User: The target is an acetolactate synthase small subunit from Victivallales: METPEKHTISVLVENKFGVLARVAGLFSGRGYNISSLTVHETEDPRFSKMTIVTTGDSAILEQIDKQLRKLVDVITVENLTGSHFVEREMALIKLRTDSPEKQTQLIQLIEIFDGTIVSVSKGEIGVEIAGRSDRLDNFIEMVRDFGIVEMARSGRVAINRCKKI

The starting design is a 68-residue minibinder: HRPKLSEEQALARFVALLRRFEREHRAYSVAASFYFPEYEGLAYVYFKASRGRPGTFTLSAEGVREHR

The two are predicted to dock like this:
């Protein structure tokens, strides 16, 4: 109970001027933690779904839920943590390959992690990797010593698993 | 020794960037991401408004770096 836990919160919002800033600002202004925030329009462009990863105890999560629901543009708030849910992240990473031996090692690691080579030039390999958050963390740790030239990481997206009837 | 951004500082800069970007483009956000790895002391940001091209940014103690 006393170890802060990561929680994944799904928020459905209307797409209006300033909505994202108001949601993110709520966390910033109250000192709530955000390790990741990802948002995209749904299939209906009037709405967007946000995935927020935050760390806190149950009291903090209750406050977050309550405060989010007060925002007029927030339609639903769902704490996915503690339910059956699926989460994924994606990253694009440029890695230094300053020798044929390092290039071979990197290609093997990329294959082990089911990554995709998306760009190659002299001395660099661009990689797309997608999966669970911990899988991306493991990949990044294993390739850090090669030299990360550039990285873009999406943050978490999450949905509930398909329900059983 | 270089100071590292705290998560609080990174998030505040992200919020400021969002407000500025929407205001300057007279547009709302259709996609965004903010990712702050605890160990790195910097944040990775992607942003796309309803008008204009998307942007990718790194927020660090040294400032905001736009990529491309």
């Amino acid at each position: 109970m006393e170890t802060p836990e990561k929680h994944t919160i799904s928020v459905l919002v209307e797409n209006k001027f300033g909505v994202l800033a108001r949601v993110a600002g709520l966390f910033s202004g109250r000192g709530y933690n955000i390790s990741s925030l990802t948002v995209h329009e749904t299939e209906d462009p009037r709405f967007s779904k946000m995935t927020i990863v935050t760390t806190g105890d149950s009291a903090i999560l209750e406050q977050i839920d309550k405060q989010l629901r007060k925002l007029v543009d927030v339609i639903t708030v769902e704490n996915l943590t503690g339910s059956h849910f699926v989460e994924r992240e994606m990253a694009l990473i440029k890695l230094r390959t300053d020798s044929p031996e390092k290039q071979t090692q990197l290609i093997q690691l990329i294959e082990i992690f089911d990554g995709t080579i998306v760009s190659v030039s002299k001395g660099e390999i661009g990689v797309e990797i997608a999966g669970r958050s911990d899988r991306l963390d493991n990949f990044i740790e294993m390739v850090r010593d090669f030299g990360i030239v550039e990285m873009a990481r999406s943050g978490r997206v999450a949905i509930n698993r398909c329900k059983k009837i | 020794h270089r100071p590292k951004l705290s998560e609080e500082q990174a998030l505040a800069r992200f919020v400021a960037l969002l407000r500025r970007f929407e205001r300057e483009h007279r547009a709302y956000s259709v996609a965004a991401s903010f990712y702050f790895p605890e160990y790195e002391g910097l944040a990775y940001v992607y942003f796309k408004a309803s008008r204009g091209r998307p942007g990718t940014f790194t927020l660090s103690a040294e400032g905001v770096r736009e990529h491309r």

Where does it sit?

Model: The binder's first helix lies against the target's helix around Leu20 to Ser28, while its first strand pairs with the target's strand from Ser35 to Glu41. All structures and effects here are predictions from a model, not measurements, and real binding may differ.

User: What does R26A+A32M do?

Model: Binder Arg26 grazes target Phe17 from a loop, and Ala32 forms a backbone hydrogen bond with target Val39. The pair is strongly disfavored by the calculation, so the start remains the working design. No reliable pose emerges. Methionine may crowd the paired strands, though neither substitution is tested alone.

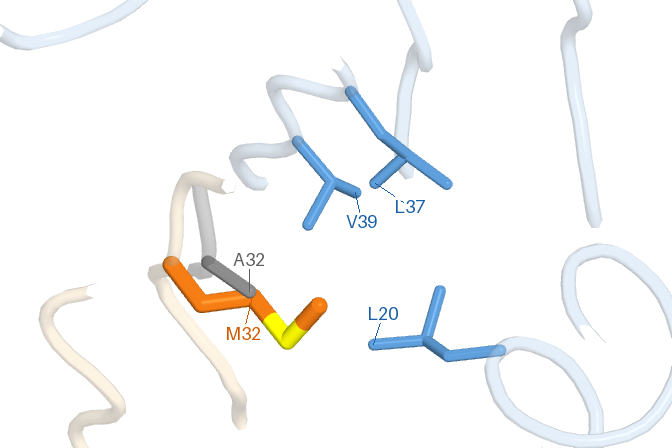
A32M near Leu20, Leu37 and Val39, with the old side chain gray, the new one orange and target residues blue. In every panel, a dashed line is a polar contact in that particular model; only those that persist from model to model count as bonds in the text.

User: And S33L?

Model: On the binder's first strand, Ser33 touches target Thr38 and Ser154, hydrogen bonding to the latter's backbone. Leucine is expected to reduce affinity sharply. The binder cannot be placed with confidence, perhaps because a greasy side chain suits these polar neighbors poorly.

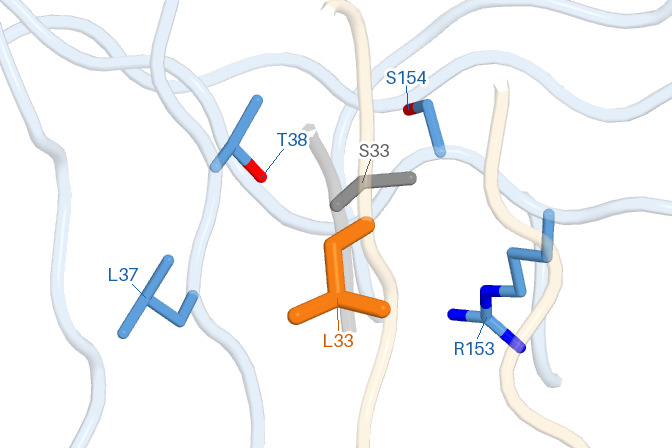
S33L overlaid on the working design's pose, near target Thr38 and Ser154.

User: What about Y28L?

Model: The binder's loop residue Tyr28 rests against target Asn15 and Phe17. Predicted affinity hardly changes, and tyrosine stays. Leucine keeps both neighbors and adds Lys16, suggesting that the aromatic ring is dispensable.

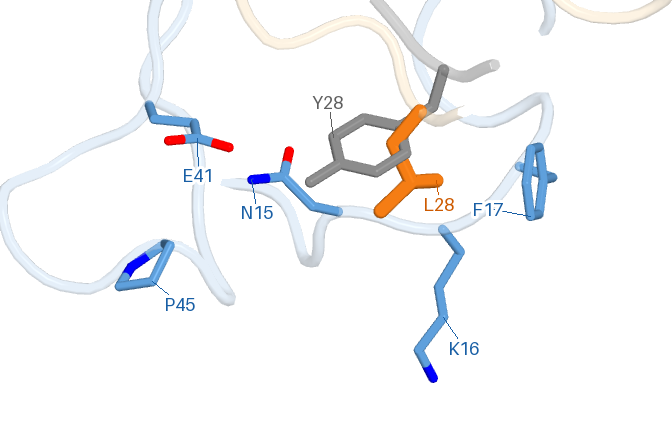
Y28L beside target Asn15, Lys16 and Phe17.

User: How does E22L fare?

Model: Glu22, on the binder's first helix, hydrogen bonds to the backbone of target Gly18. The modelled interface deteriorates severely, leaving no dependable pose. Leucine's side chain cannot make that bond, a likely cause.

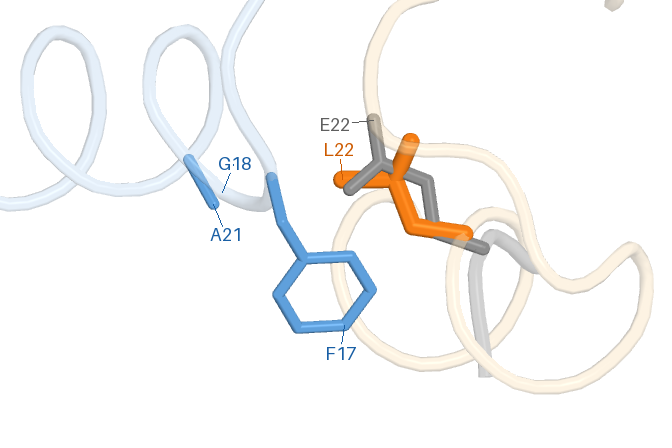
E22L near target Phe17, Gly18 and Ala21.

User: What happens with V15W?

Model: Binder Val15 meets target Ala24 and Gly25, helix against helix. This variant is predicted to bind far more weakly. Its placement is uncertain, but such small target residues let the helices approach closely, probably leaving no room for tryptophan.

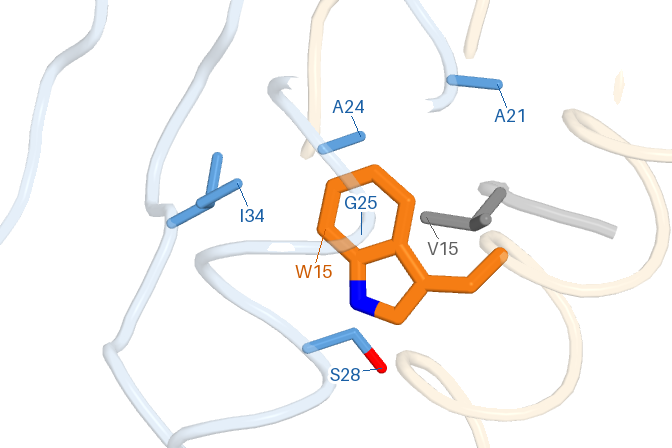
V15W facing target Ala21, Ala24, Gly25 and Ser28.

User: And S33T?

Model: This replaces the binder serine beside target Thr38 and Ser154. The calculation is essentially indifferent, so serine stays. Threonine preserves the hydrogen bond to Ser154's backbone, plausibly because it also carries a hydroxyl.

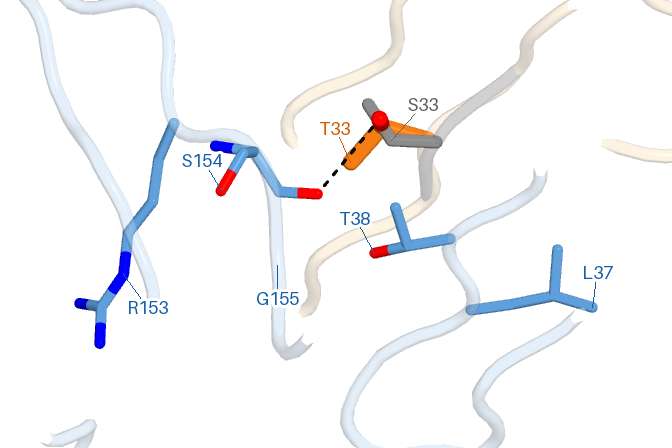
S33T near target Thr38, Arg153 and Ser154.

User: What does E22I do?

Model: It removes the binder glutamate bonded to target Gly18. A large drop in affinity is expected, and no trustworthy pose results. Leucine and isoleucine faring alike points to the lost polar group more than to side-chain shape.

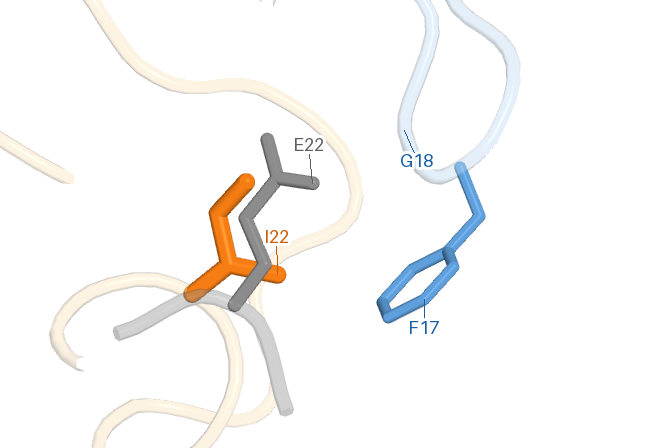
E22I beside target Phe17 and Gly18.

User: How about E8Q+L18V?

Model: Both lie on the binder's first helix, where Glu8 has no steady partner and Leu18 touches target Leu20 and Ala21. The pair is expected to enhance affinity and becomes the working design. Gln8 meets target Gly31 and hydrogen bonds to Tyr32's backbone. Val18 keeps leucine's partners, and binder Val15 now reaches Ala21. The added bond or a closer fit could be responsible, but their effects cannot be separated.

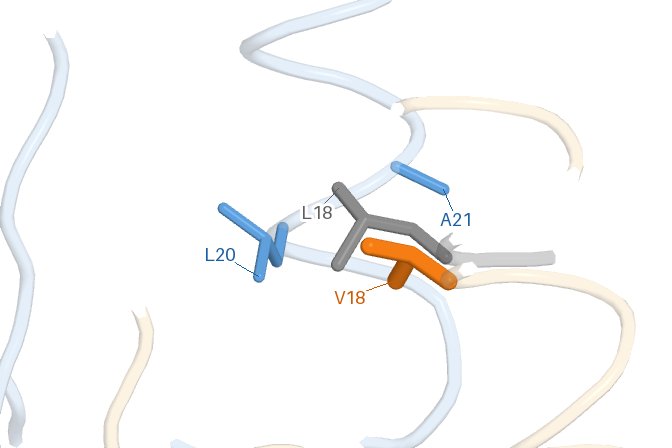
L18V against target Leu20 and Ala21.

User: What does S33N do on that background?

Model: Binder Ser33 still contacts target Thr38 and Ser154. Modelled affinity is about level, so the substitution is not kept. Asparagine hydrogen bonds to Thr38 instead, apparently trading one polar contact for another.

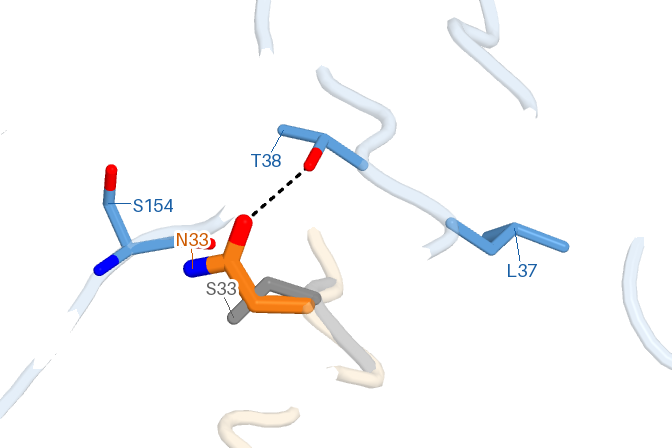
S33N near target Leu37, Thr38 and Ser154.

User: And E7S+A12Y?

Model: On the binder's first helix, Glu7 touches and hydrogen bonds to target Asn33 and Ile34, while Ala12 brushes Ser28. Predicted binding is much the same, and neither is carried forward. Ser7 only skims Asn33, as Tyr12 does Ser28. Binder Phe34 regains a contact with target Ile34, which may help offset the lost bonds.

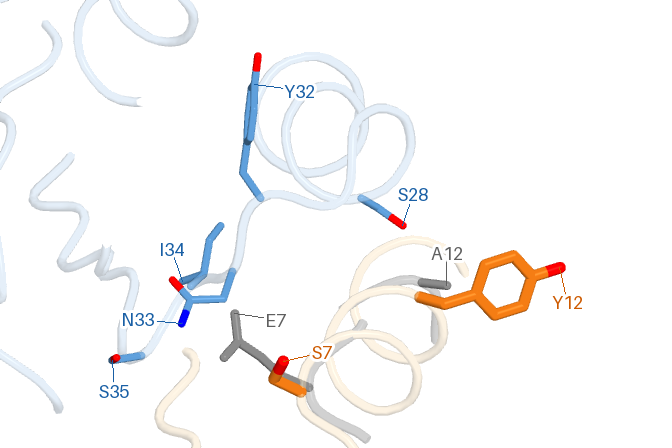
E7S+A12Y with target Ser28, Asn33 and Ile34.

User: What about P37D?

Model: Pro37, on the binder's first strand, has no lasting target contact. The variant is predicted to bind much more tightly and becomes the working design. Asp37 only grazes target Met151, while binder Tyr44 gains contact with Arg153. These contacts hardly explain so large a gain. Removing proline may let the strand adopt a better shape.

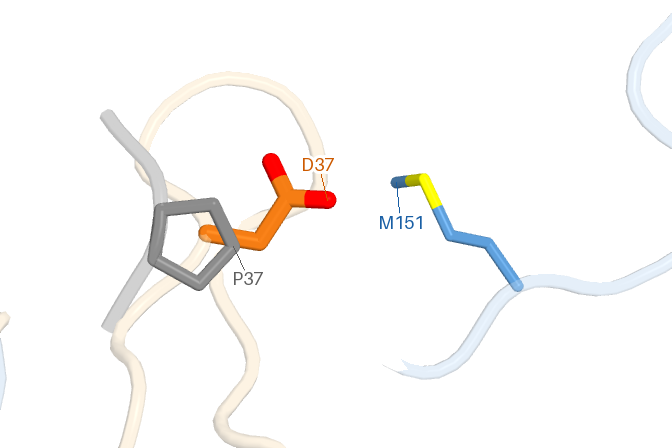
P37D near target Met151.

User: How does F47L fare?

Model: Phe47, on the binder's second strand, leans on target Leu20. The modelled interface improves, and Leu47 joins the working design. It makes only glancing contact with Leu20, and binder Phe14 loses its own contact there. Less bulk may ease crowding, though the contacts leave the cause unclear.

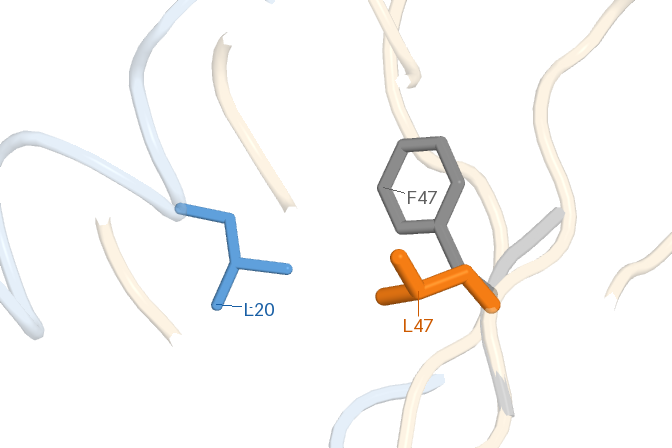
F47L beside target Leu20.

User: What happens with R26G+S33H?

Model: In the working design, Arg26 has no stable partner and Ser33 touches target Ser154. Expected affinity barely moves, so neither is adopted. Gly26 stays out of contact, while His33 meets Thr38 and Ser154. Position 33 seems to accept a larger side chain if it is polar.

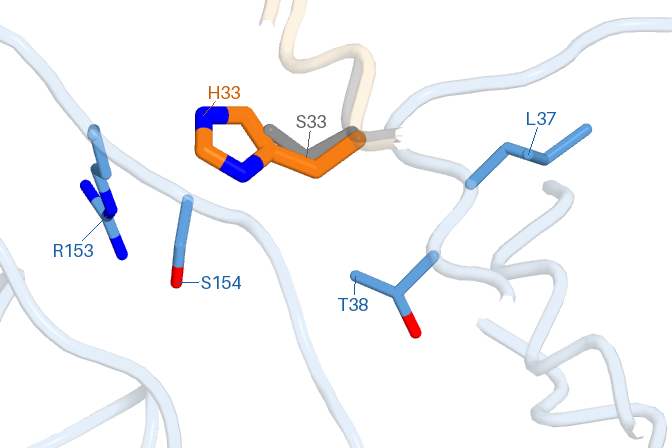
S33H near target Thr38, Arg153 and Ser154.

User: And F34P?

Model: Binder Phe34 lies against target Ile34 and shares a backbone hydrogen bond with Leu37. The calculation heavily disfavors proline and finds no convincing pose. Proline lacks a backbone NH and restricts the chain's shape, so it probably breaks the strand pairing.

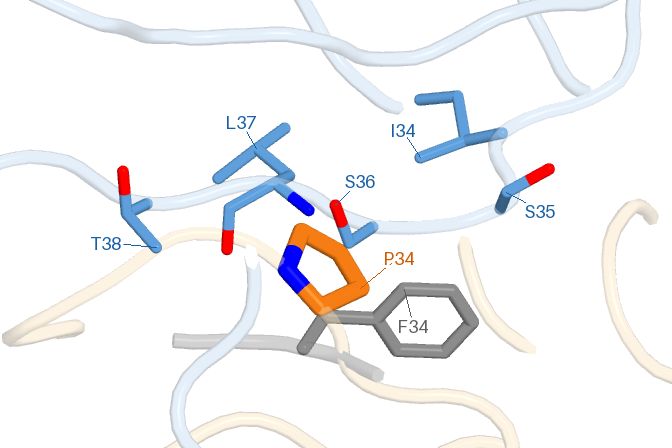
F34P overlaid on the working design's pose, along target Ile34 to Thr38.

User: What does F14K do?

Model: Phe14, on the binder's first helix, sits against target Ala24. Lysine is expected to reduce affinity greatly. The pose becomes unreliable, plausibly because burying a charge among nonpolar residues is costly.

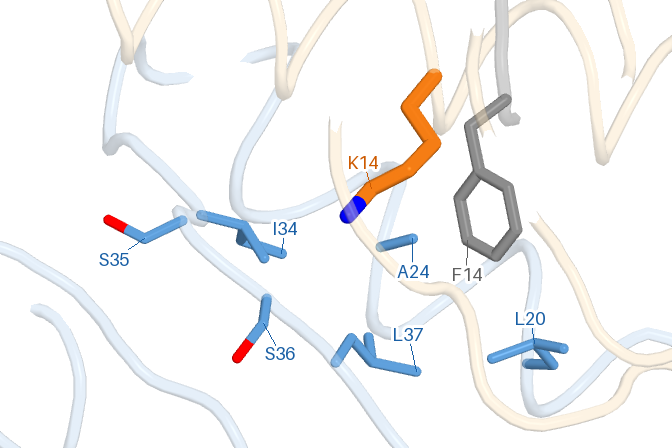
F14K overlaid on the working design's pose, near target Leu20, Ala24 and Leu37.

User: How about A12D?

Model: Binder Ala12 lightly touches target Ser28. The modelled interface is about as good as before, and alanine stays. Asp12 hydrogen bonds to Ser28, but binder Glu7 loses its bond to target Ile34, and Gln8 switches from target Tyr32 to Ser28. Gains and losses may cancel.

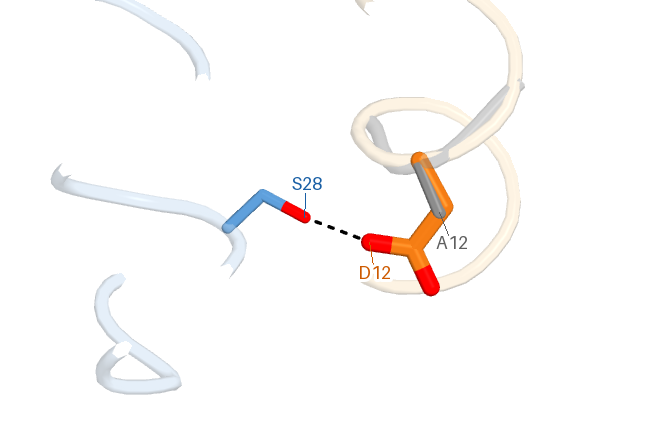
A12D beside target Ser28.

User: And L11V+A32F?

Model: Binder Leu11 nestles against target Phe27, Ser28 and Ile34, while Ala32 pairs with Val39. The variant is predicted to bind much more weakly and is set aside. Phe32 keeps the backbone bond and adds packing with target Leu20, Leu37 and Val39, but Val11 loses Phe27, and binder Gln8 loses Gly31 and Tyr32. Bulk at position 32 may displace the helix, which would fit R26A+A32M, although shortening Leu11 could matter too.

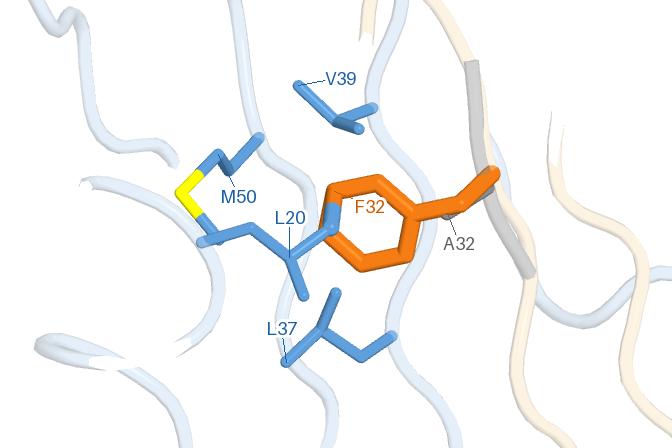
A32F among target Leu20, Leu37, Val39 and Met50.

User: Which design comes out best?

Model: The one carrying E8Q+L18V+P37D+F47L has a confidently modelled interface and is predicted to bind far more tightly than the start: HRPKLSEQQALARFVALVRRFEREHRAYSVAASFYFDEYEGLAYVYLKASRGRPGTFTLSAEGVREHR

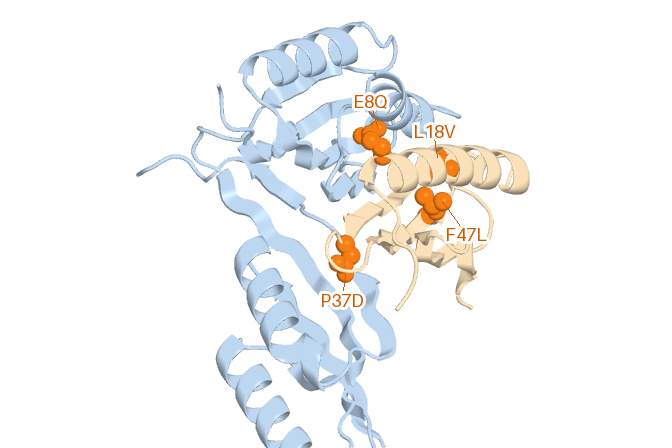
The final complex, with the target pale blue, the binder pale orange and side chains that differ from the start as orange spheres.

User: What does this target want from a binder?

Model: The predictions favor a closely fitting helix with a nonpolar face: binder Leu11, Phe14 and compact residues at 15 and 18, covering the target from Leu20 to Ser28. Polar side chains flank this face, with Glu22 bonding to target Gly18 and Gln8, favored together with Val18, bonding to Tyr32.

They also favor an uninterrupted strand, with binder positions 30, 32, 34 and 36 pairing with target Glu41, Val39, Leu37 and Ser35. Binder position 33 suits polar residues, aspartate is preferred to proline at 37, and leucine to phenylalanine at 47. Binder Tyr35 and Glu40 engage target Arg153 and Arg144 respectively, though no variant tests them.

The calculations argue against proline at binder position 34, lysine at 14, tryptophan at 15 and aliphatic residues at 22 or 33. Bulk at 32 also looks risky, although it is never tested alone.